The target is a DUF4174 domain-containing protein from Balneolaceae.

Target sequence: MFRYVSSLLILTLIAGMTNSHAQSLDNFDLGDYKWNSRVLVVFSPNTFNADYRDQTKALKDSKSGIEDRDLEVFYVLDQSSALAKGKIIPDDEAANLRNQFDVPSQNFTTILIGKDGTEKLRTSDAVSTKKLFETIDAMPMRKLEMKKGDGSN

Starting minibinder: NRKEELEEIVRKYKEIAKDEDLSEEEALEKGFELYKRRRKILEEGNFSEEEKRLLEEIKELLQELFGKQGF

Predicted complex (target, then binder):
Amino acid sequence: MFRYVSSLLILTLIAGMTNSHAQSLDNFDLGDYKWNSRVLVVFSPNTFNADYRDQTKALKDSKSGIEDRDLEVFYVLDQSSALAKGKIIPDDEAANLRNQFDVPSQNFTTILIGKDGTEKLRTSDAVSTKKLFETIDAMPMRKLEMKKGDGSN
Amino acid sequence: NRKEELEEIVRKYKEIAKDEDLSEEEALEKGFELYKRRRKILEEGNFSEEEKRLLEEIKELLQELFGKQGF
């Protein structure tokens, strides 16, 4: 509850949902997630792309593992769709992200960004949650998180 | 108060950076405790402009300590 109540109210509400509704984020800035969360950016031309469908299904089925790893998931679409679900990056920021990561609008690409803000994984296909979690669990900050195992501070 | 706690976190990160007697592992362990304190503060939200500046400074100190190793 306290993790995202006040400072990340919009993200907390989105993270607590079943991801059955699209939400457009105002003023999206990856820098705001640095040292707060890991980020998965899912680029797709549209919601009909087969990898997009596979990726959304896999992530939906693994919400607890995603939350446990402080992972925020964002979708960058080339075409808005009423069938879109989850946290959708607005069009003007979508163009900036595609340029930054060199992802053409017609391509599906999944990119994992660590808490240090650097790219850790990039695939042109849907990534399994097994591969995703293994990649995260090998990160030094994740090892520290698992070694202590406490939320007390 | 919260501002004072943020100022203390800044001081402690700087002390870690200056302490030539700490092993890398000890420095990372001490830094991780401060990281957890910072995360708990971030959950409170509604920060003053001075608190925002301190949080940005802490982010830079985190990058100096953890970022070199690809954390």
């Amino acid at each position: 509850m306290f993790r995202y109540v006040s400072s990340l109210l919009i993200l907390t509400l989105i993270a607590g949902m079943t991801n059955s509704h699209a939400q457009s984020l105002d003023n999206f800035d990856l820098g705001d997630y640095k040292w707060n969360s890991r980020v998965l950016v899912v680029f797709s031309p549209n919601t009909f792309n087969a990898d997009y469908r596979d990726q959304t299904k896999a992530l939906k089925d693994s919400k607890s593992g995603i939350e446990d790893r402080d992972l925020e998931v964002f979708y960058v679409l080339d075409q808005s769709s009423a069938l879109a679900k989850g946290k959708i990056i607005p069009d003007d920021e979508a163009a900036n992200l595609r340029n930054q990561f060199d992802v053409p609008s017609q391509n599906f690409t999944t990119i994992l960004i660590g808490k240090d803000g650097t790219e850790k994984l990039r695939t042109s296909d849907a990534v399994s949650t097994k591969k995703l979690f293994e990649t995260i669990d090998a990160m030094p900050m994740r090892k520290l998180e698992m070694k202590k195992g406490d939320g007390s501070n | 108060n919260r501002k004072e706690e943020l100022e203390e976190i800044v001081r402690k990160y700087k002390e870690i950076a200056k302490d030539e007697d700490l092993s890398e592992e000890e420095a990372l362990e001490k830094g991780f405790e401060l990281y957890k304190r910072r995360r708990k503060i971030l959950e409170e939200g509604n920060f003053s402009e001075e608190e925002k500046r301190l949080l940005e400074e802490i982010k830079e100190l985190l990058q100096e300590l953890f970022g070199k190793q690809g954390f």

All structures and binding effects described here were computed, and none was measured.

## Mutant 1: K59R

K59R ranked about level with the starting design. In binder helix 3, Lys59 had hydrogen-bonded to the backbone of target Gly31, whereas arginine reached the backbones of target Asp32 and Lys34. The binder also shifted, losing its salt bridges to target Lys147 and Asp150 and a hydrogen bond to Lys120. Gains and losses may have cancelled, and Lys59 stayed.

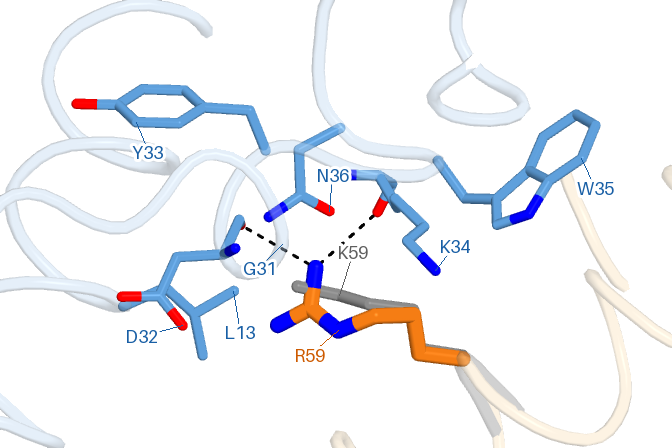
K59R near target Gly31, Asp32 and Lys34, with the old binder overlaid on the new pose, the old side chain gray, the new one orange and target residues blue. Only one of the repeated predictions is pictured each time, with dashes for its possible hydrogen bonds; the description keeps to bonds found in a majority of the models.

## Mutant 2: R39K+L62I

R39K+L62I increased predicted affinity and became the working design. Lysine in helix 2 kept arginine's salt bridge to target Asp70, remained near the like-charged Lys115 and added contact with Asn153. Isoleucine in helix 3 lay against target Trp35, as leucine had. The binder repositioned, and its Tyr35 gained a hydrogen bond to that tryptophan's backbone. A better fit there may have helped, though neither mutation could be credited alone.

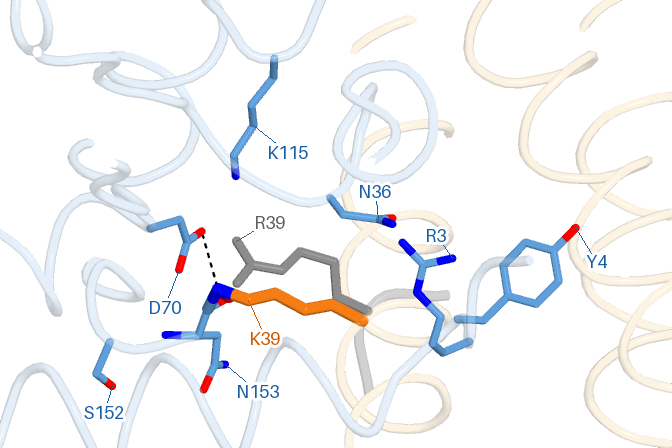
R39K near target Asp70, Lys115 and Asn153.

## Mutant 3: R38S+K39F

R38S+K39F ranked far below the working design. Binder Arg38 had hydrogen-bonded to target Asn36 and the Trp35 backbone, while the short serine made no lasting contact. Phe39 leaned on those same target residues but could not pair with Asp70. As the binder moved, its Tyr35 and Gln63 also lost hydrogen bonds. Hydrophobic contact apparently could not replace this polar network.

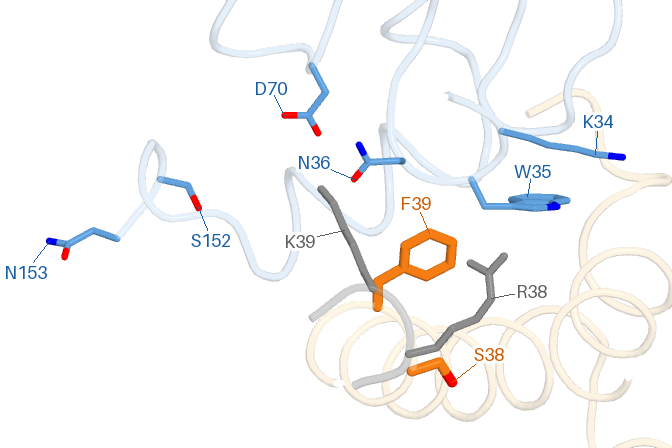
R38S+K39F near target Trp35, Asn36 and Asp70.

## Mutant 4: E33L+Q63R

E33L+Q63R was predicted to weaken binding and was dropped. Binder Glu33 had only grazed target Lys148, and leucine found no stable partner. In helix 3, Gln63 had hydrogen-bonded to target Lys34 and Trp35, but arginine merely brushed Trp35. Losing those bonds seemed the likelier cause, although the mutations were not separated.

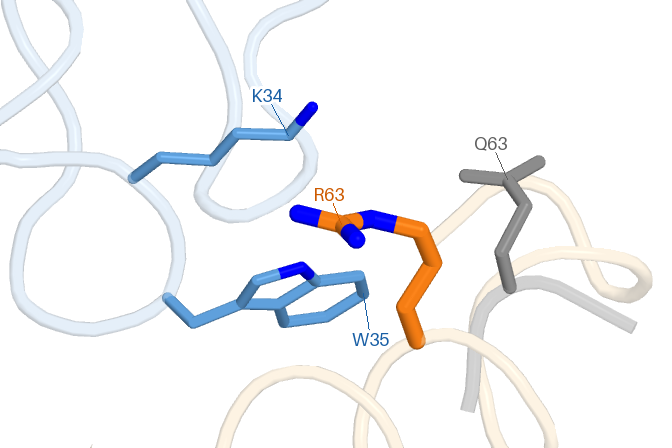
Q63R beside target Lys34 and Trp35.

## Mutant 5: E43G

E43G was predicted to be harmless but brought no gain, so Glu43 stayed. Neither residue at this helix 2 position made sustained contact with the target, which probably explained the tolerance.

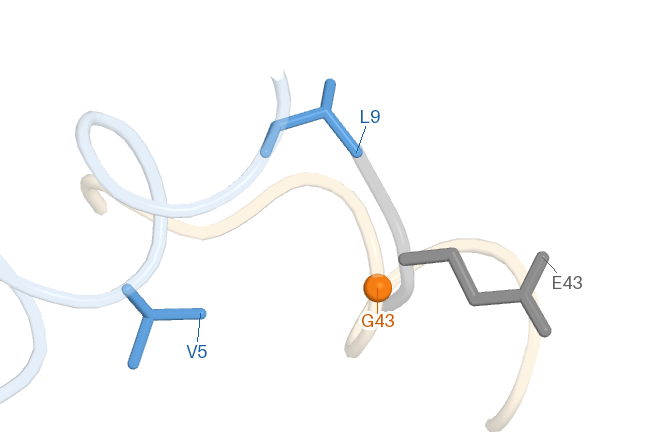
E43G with target Val5 and Leu9.

## Mutant 6: I62S+Q63N

With I62S+Q63N, predicted affinity decreased sharply. Binder Ser62 still touched target Trp35, and Asn63 still hydrogen-bonded to Lys34 and Trp35. Elsewhere, despite some new contacts, the binder lost its Glu29 salt bridge, its Tyr35 bond to the Trp35 backbone and its Arg38 bond to Asn36. The smaller side chains may have supported the interface less well, with serine offering little hydrophobic surface to the indole ring.

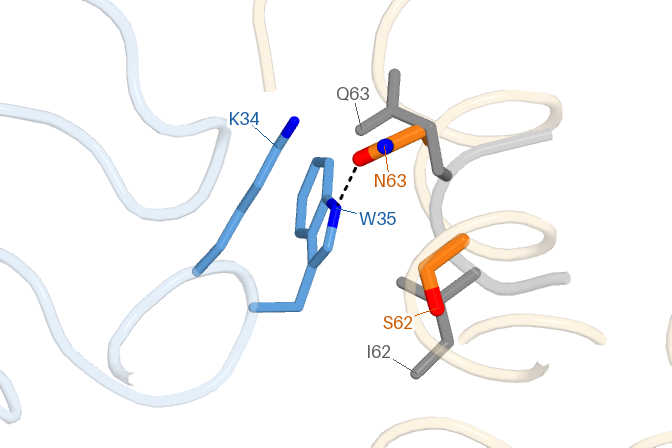
I62S+Q63N beside target Lys34 and Trp35.

## Mutant 7: F71N

F71N was predicted to strengthen binding and joined the working design. The binder's C-terminal phenylalanine had rested against target Trp35, Pro140, Met141 and Leu144. Asparagine gave up Leu144 but kept the others, formed main-chain hydrogen bonds with target Lys115 and Asp116, and bonded to the Met141 backbone. Binder Gln69 also settled onto Pro140. The smaller, polar residue probably let the tail reach backbone groups that the phenyl ring had left unused.

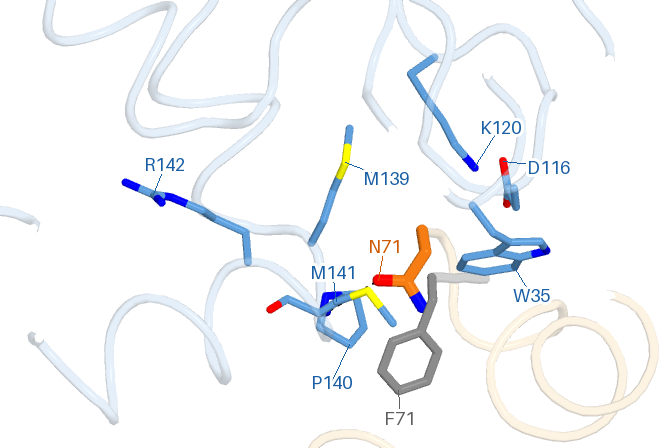
F71N among target Trp35, Asp116, Pro140 and Met141.

## Mutant 8: K39R

Reverting with K39R left predicted affinity essentially unchanged, and Lys39 was kept. Both side chains formed the salt bridge to target Asp70, with arginine also lying near Lys115. Either positive residue seemed adequate, hinting that the earlier gain from R39K+L62I owed more to isoleucine.

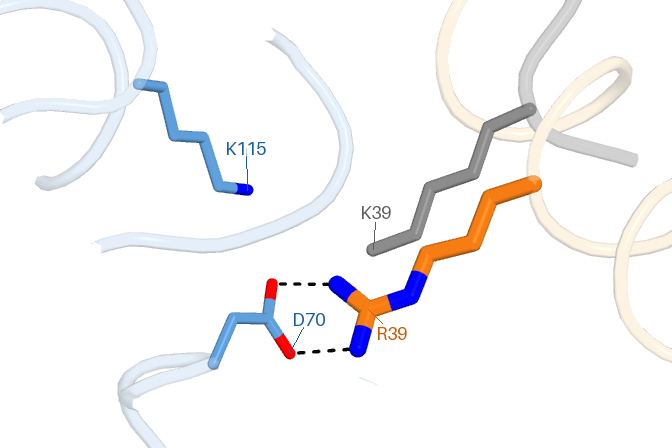
K39R near target Asp70 and Lys115.

## Mutant 9: E29L+K36P

E29L+K36P was predicted to be very harmful. Binder Leu29 could not keep glutamate's salt bridge to target Lys147 and only skimmed Leu144. Pro36 removed a positive charge near target Lys148 but made no persistent contact. Proline lacks the backbone NH needed within a helix, so strain in helix 2 may have compounded the lost charge pair.

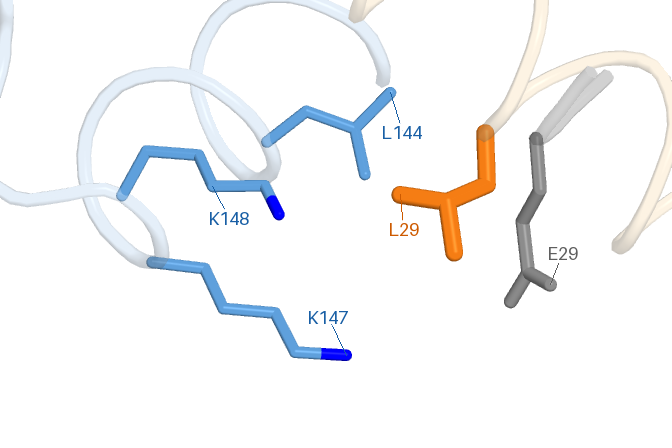
E29L near target Leu144, Lys147 and Lys148.

## Mutant 10: F32Y+G70D

F32Y+G70D ranked alongside the working design and was not adopted. Binder Tyr32 preserved phenylalanine's contacts with target Met141, Leu144 and Glu145 and added Lys148. In the tail, where glycine had made only glancing contacts, aspartate formed a salt bridge to target Lys120 but approached the negative Asp116. Attraction and repulsion may have offset each other.

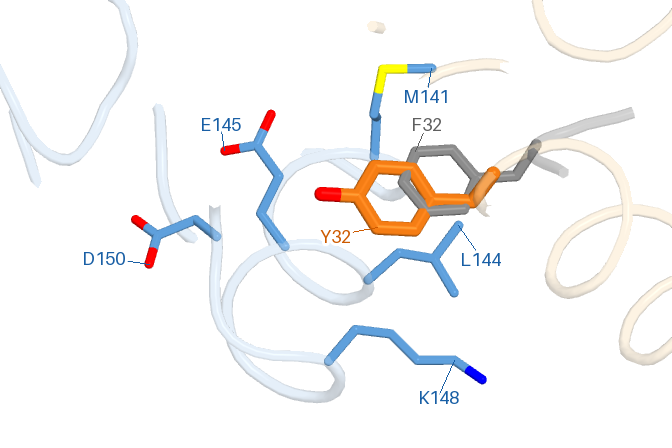
F32Y against target Met141, Leu144, Glu145 and Lys148.

## Mutant 11: L42F+Q69Y

L42F+Q69Y was predicted to be neutral and was set aside. Binder Phe42 met target Asn36 more fully than leucine had, and Tyr69 replaced glutamine against target Pro140. The larger rings added no hydrogen bonds, and extra bulk apparently offered little at these positions.

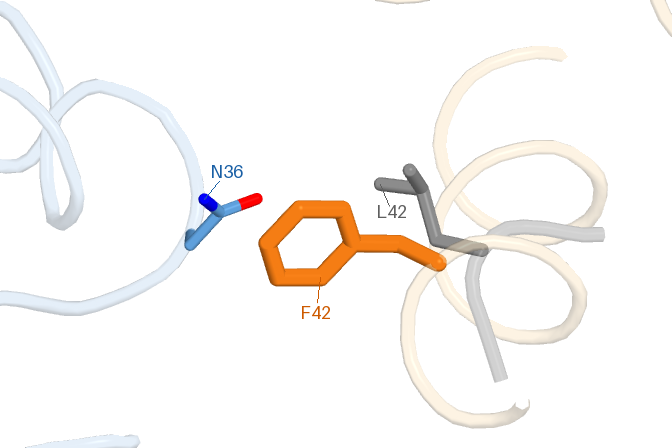
L42F beside target Asn36.

## Mutant 12: I62M+N71H

Predicted affinity fell steeply with I62M+N71H. Binder Met62 still contacted target Trp35, and His71 retained most of asparagine's interactions, except the backbone-to-backbone bond with target Asp116. The binder's Glu29 salt bridge and Tyr35 bond to the Trp35 backbone also disappeared. Flexible methionine or bulkier histidine may have disturbed the fit, but the contacts did not fully explain so large a drop.

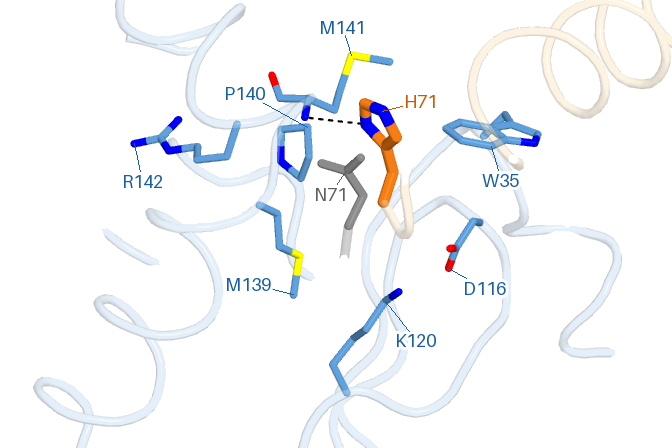
N71H among target Trp35, Asp116, Pro140 and Met141.

## Mutant 13: F32V+Y35W

F32V+Y35W ranked lower than the working design. Binder Val32 kept contact with target Leu144 and Glu145 but no longer reached Met141. Tryptophan at binder position 35 still touched Met141 and bonded to the target Trp35 backbone, but it lay against Lys115 without tyrosine's hydrogen bond. Either loss could have outweighed a new bond from binder Lys36 to the target Glu145 backbone.

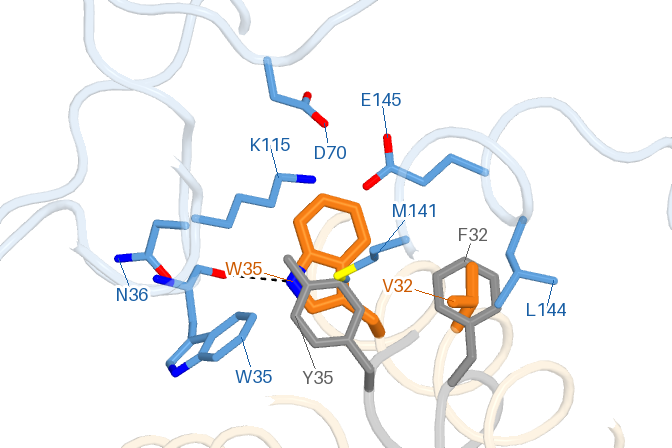
F32V+Y35W near target Trp35, Lys115, Met141 and Leu144.

## Mutant 14: Q69L

Q69L made no real difference to predicted binding, so Gln69 remained. Leucine sat on target Pro140 as glutamine had, although binder Asn71 lost a backbone hydrogen bond to target Asp116. Together with the earlier tyrosine, this suggested that the proline accepted varied neighbors.

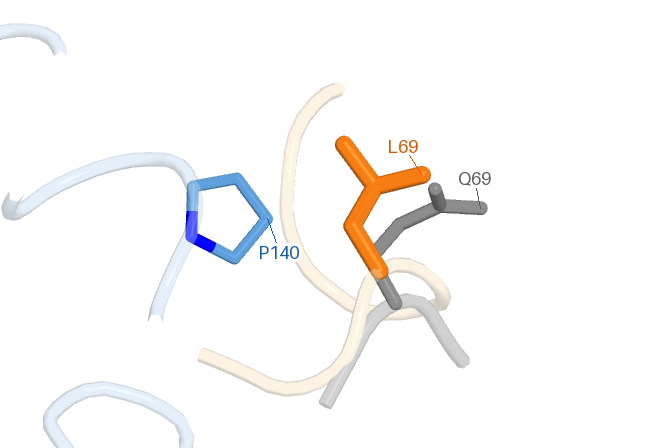
Q69L against target Pro140.

## Mutant 15: F32Y+L42M

F32Y+L42M was predicted to neither help nor harm, and the working design stood. Binder Tyr32 again covered target Met141, Leu144 and Glu145, while Met42, like leucine, hardly met target Asn36. The shared aromatic ring seemed sufficient at position 32, with no evident benefit from a hydroxyl.

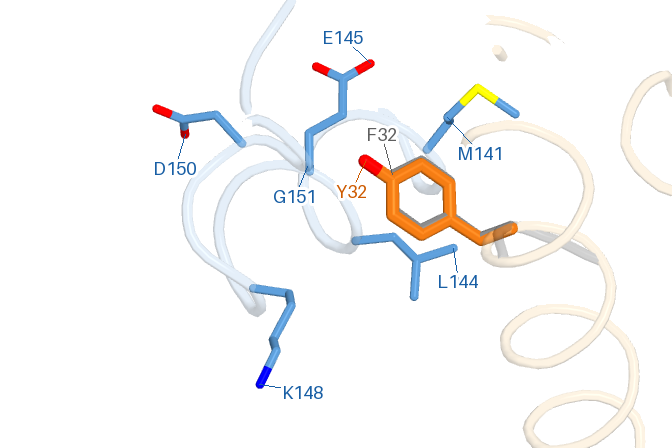
F32Y against target Met141, Leu144 and Glu145.

## Mutant 16: L28Q+I62V

L28Q+I62V ranked about the same as the working design and was not kept. Binder position 28 only brushed target Leu144 with either side chain. Val62 maintained isoleucine's contact with target Trp35, plausibly because both are hydrophobic and beta-branched.

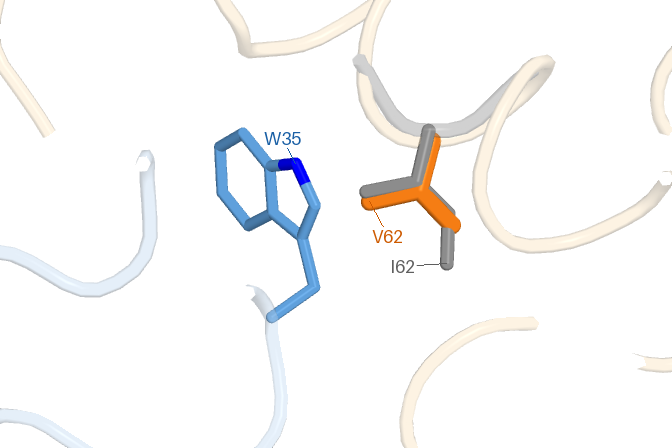
I62V against target Trp35.

## What the predictions favor

The best design carried R39K+L62I+F71N and ranked far higher than the start, with a confidently predicted interface.

Final sequence: NRKEELEEIVRKYKEIAKDEDLSEEEALEKGFELYKRRKKILEEGNFSEEEKRLLEEIKELIQELFGKQGN

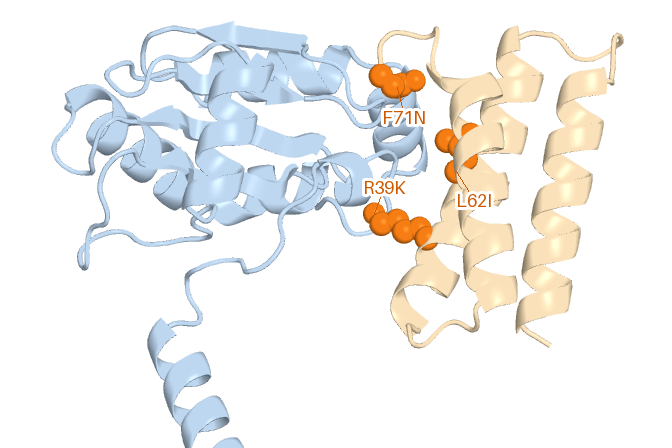
The final complex, with the target pale blue, the binder pale orange and side chains that differ from the start as orange spheres.

The predictions favor enclosing target Trp35 and covering the Met141/Leu144 patch. On the binder, that means isoleucine or valine at 62, phenylalanine or tyrosine at 32, and probably Phe66, which touched Trp35 and Met141 but was never varied. Asparagine is preferred over phenylalanine at 71, where it tied the tail to the target backbone.

Around this core, the models favor keeping binder Tyr35, Arg38 and Gln63 for hydrogen bonds to the target's Trp35 loop, with Tyr35 also reaching Lys115. They support lysine or arginine at 39 facing target Asp70, and Glu29 and Glu33 facing target Lys147 and Lys148. Binder positions 28, 42, 43 and 69 look tolerant.

The changes to avoid came from paired mutations, so individual blame remains uncertain. The predictions disfavor stripping the positive charges from 38 and 39, putting proline within helix 2, shrinking 32 while enlarging 35, replacing Gln63 with arginine or asparagine, and using serine or methionine at 62 or histidine at 71.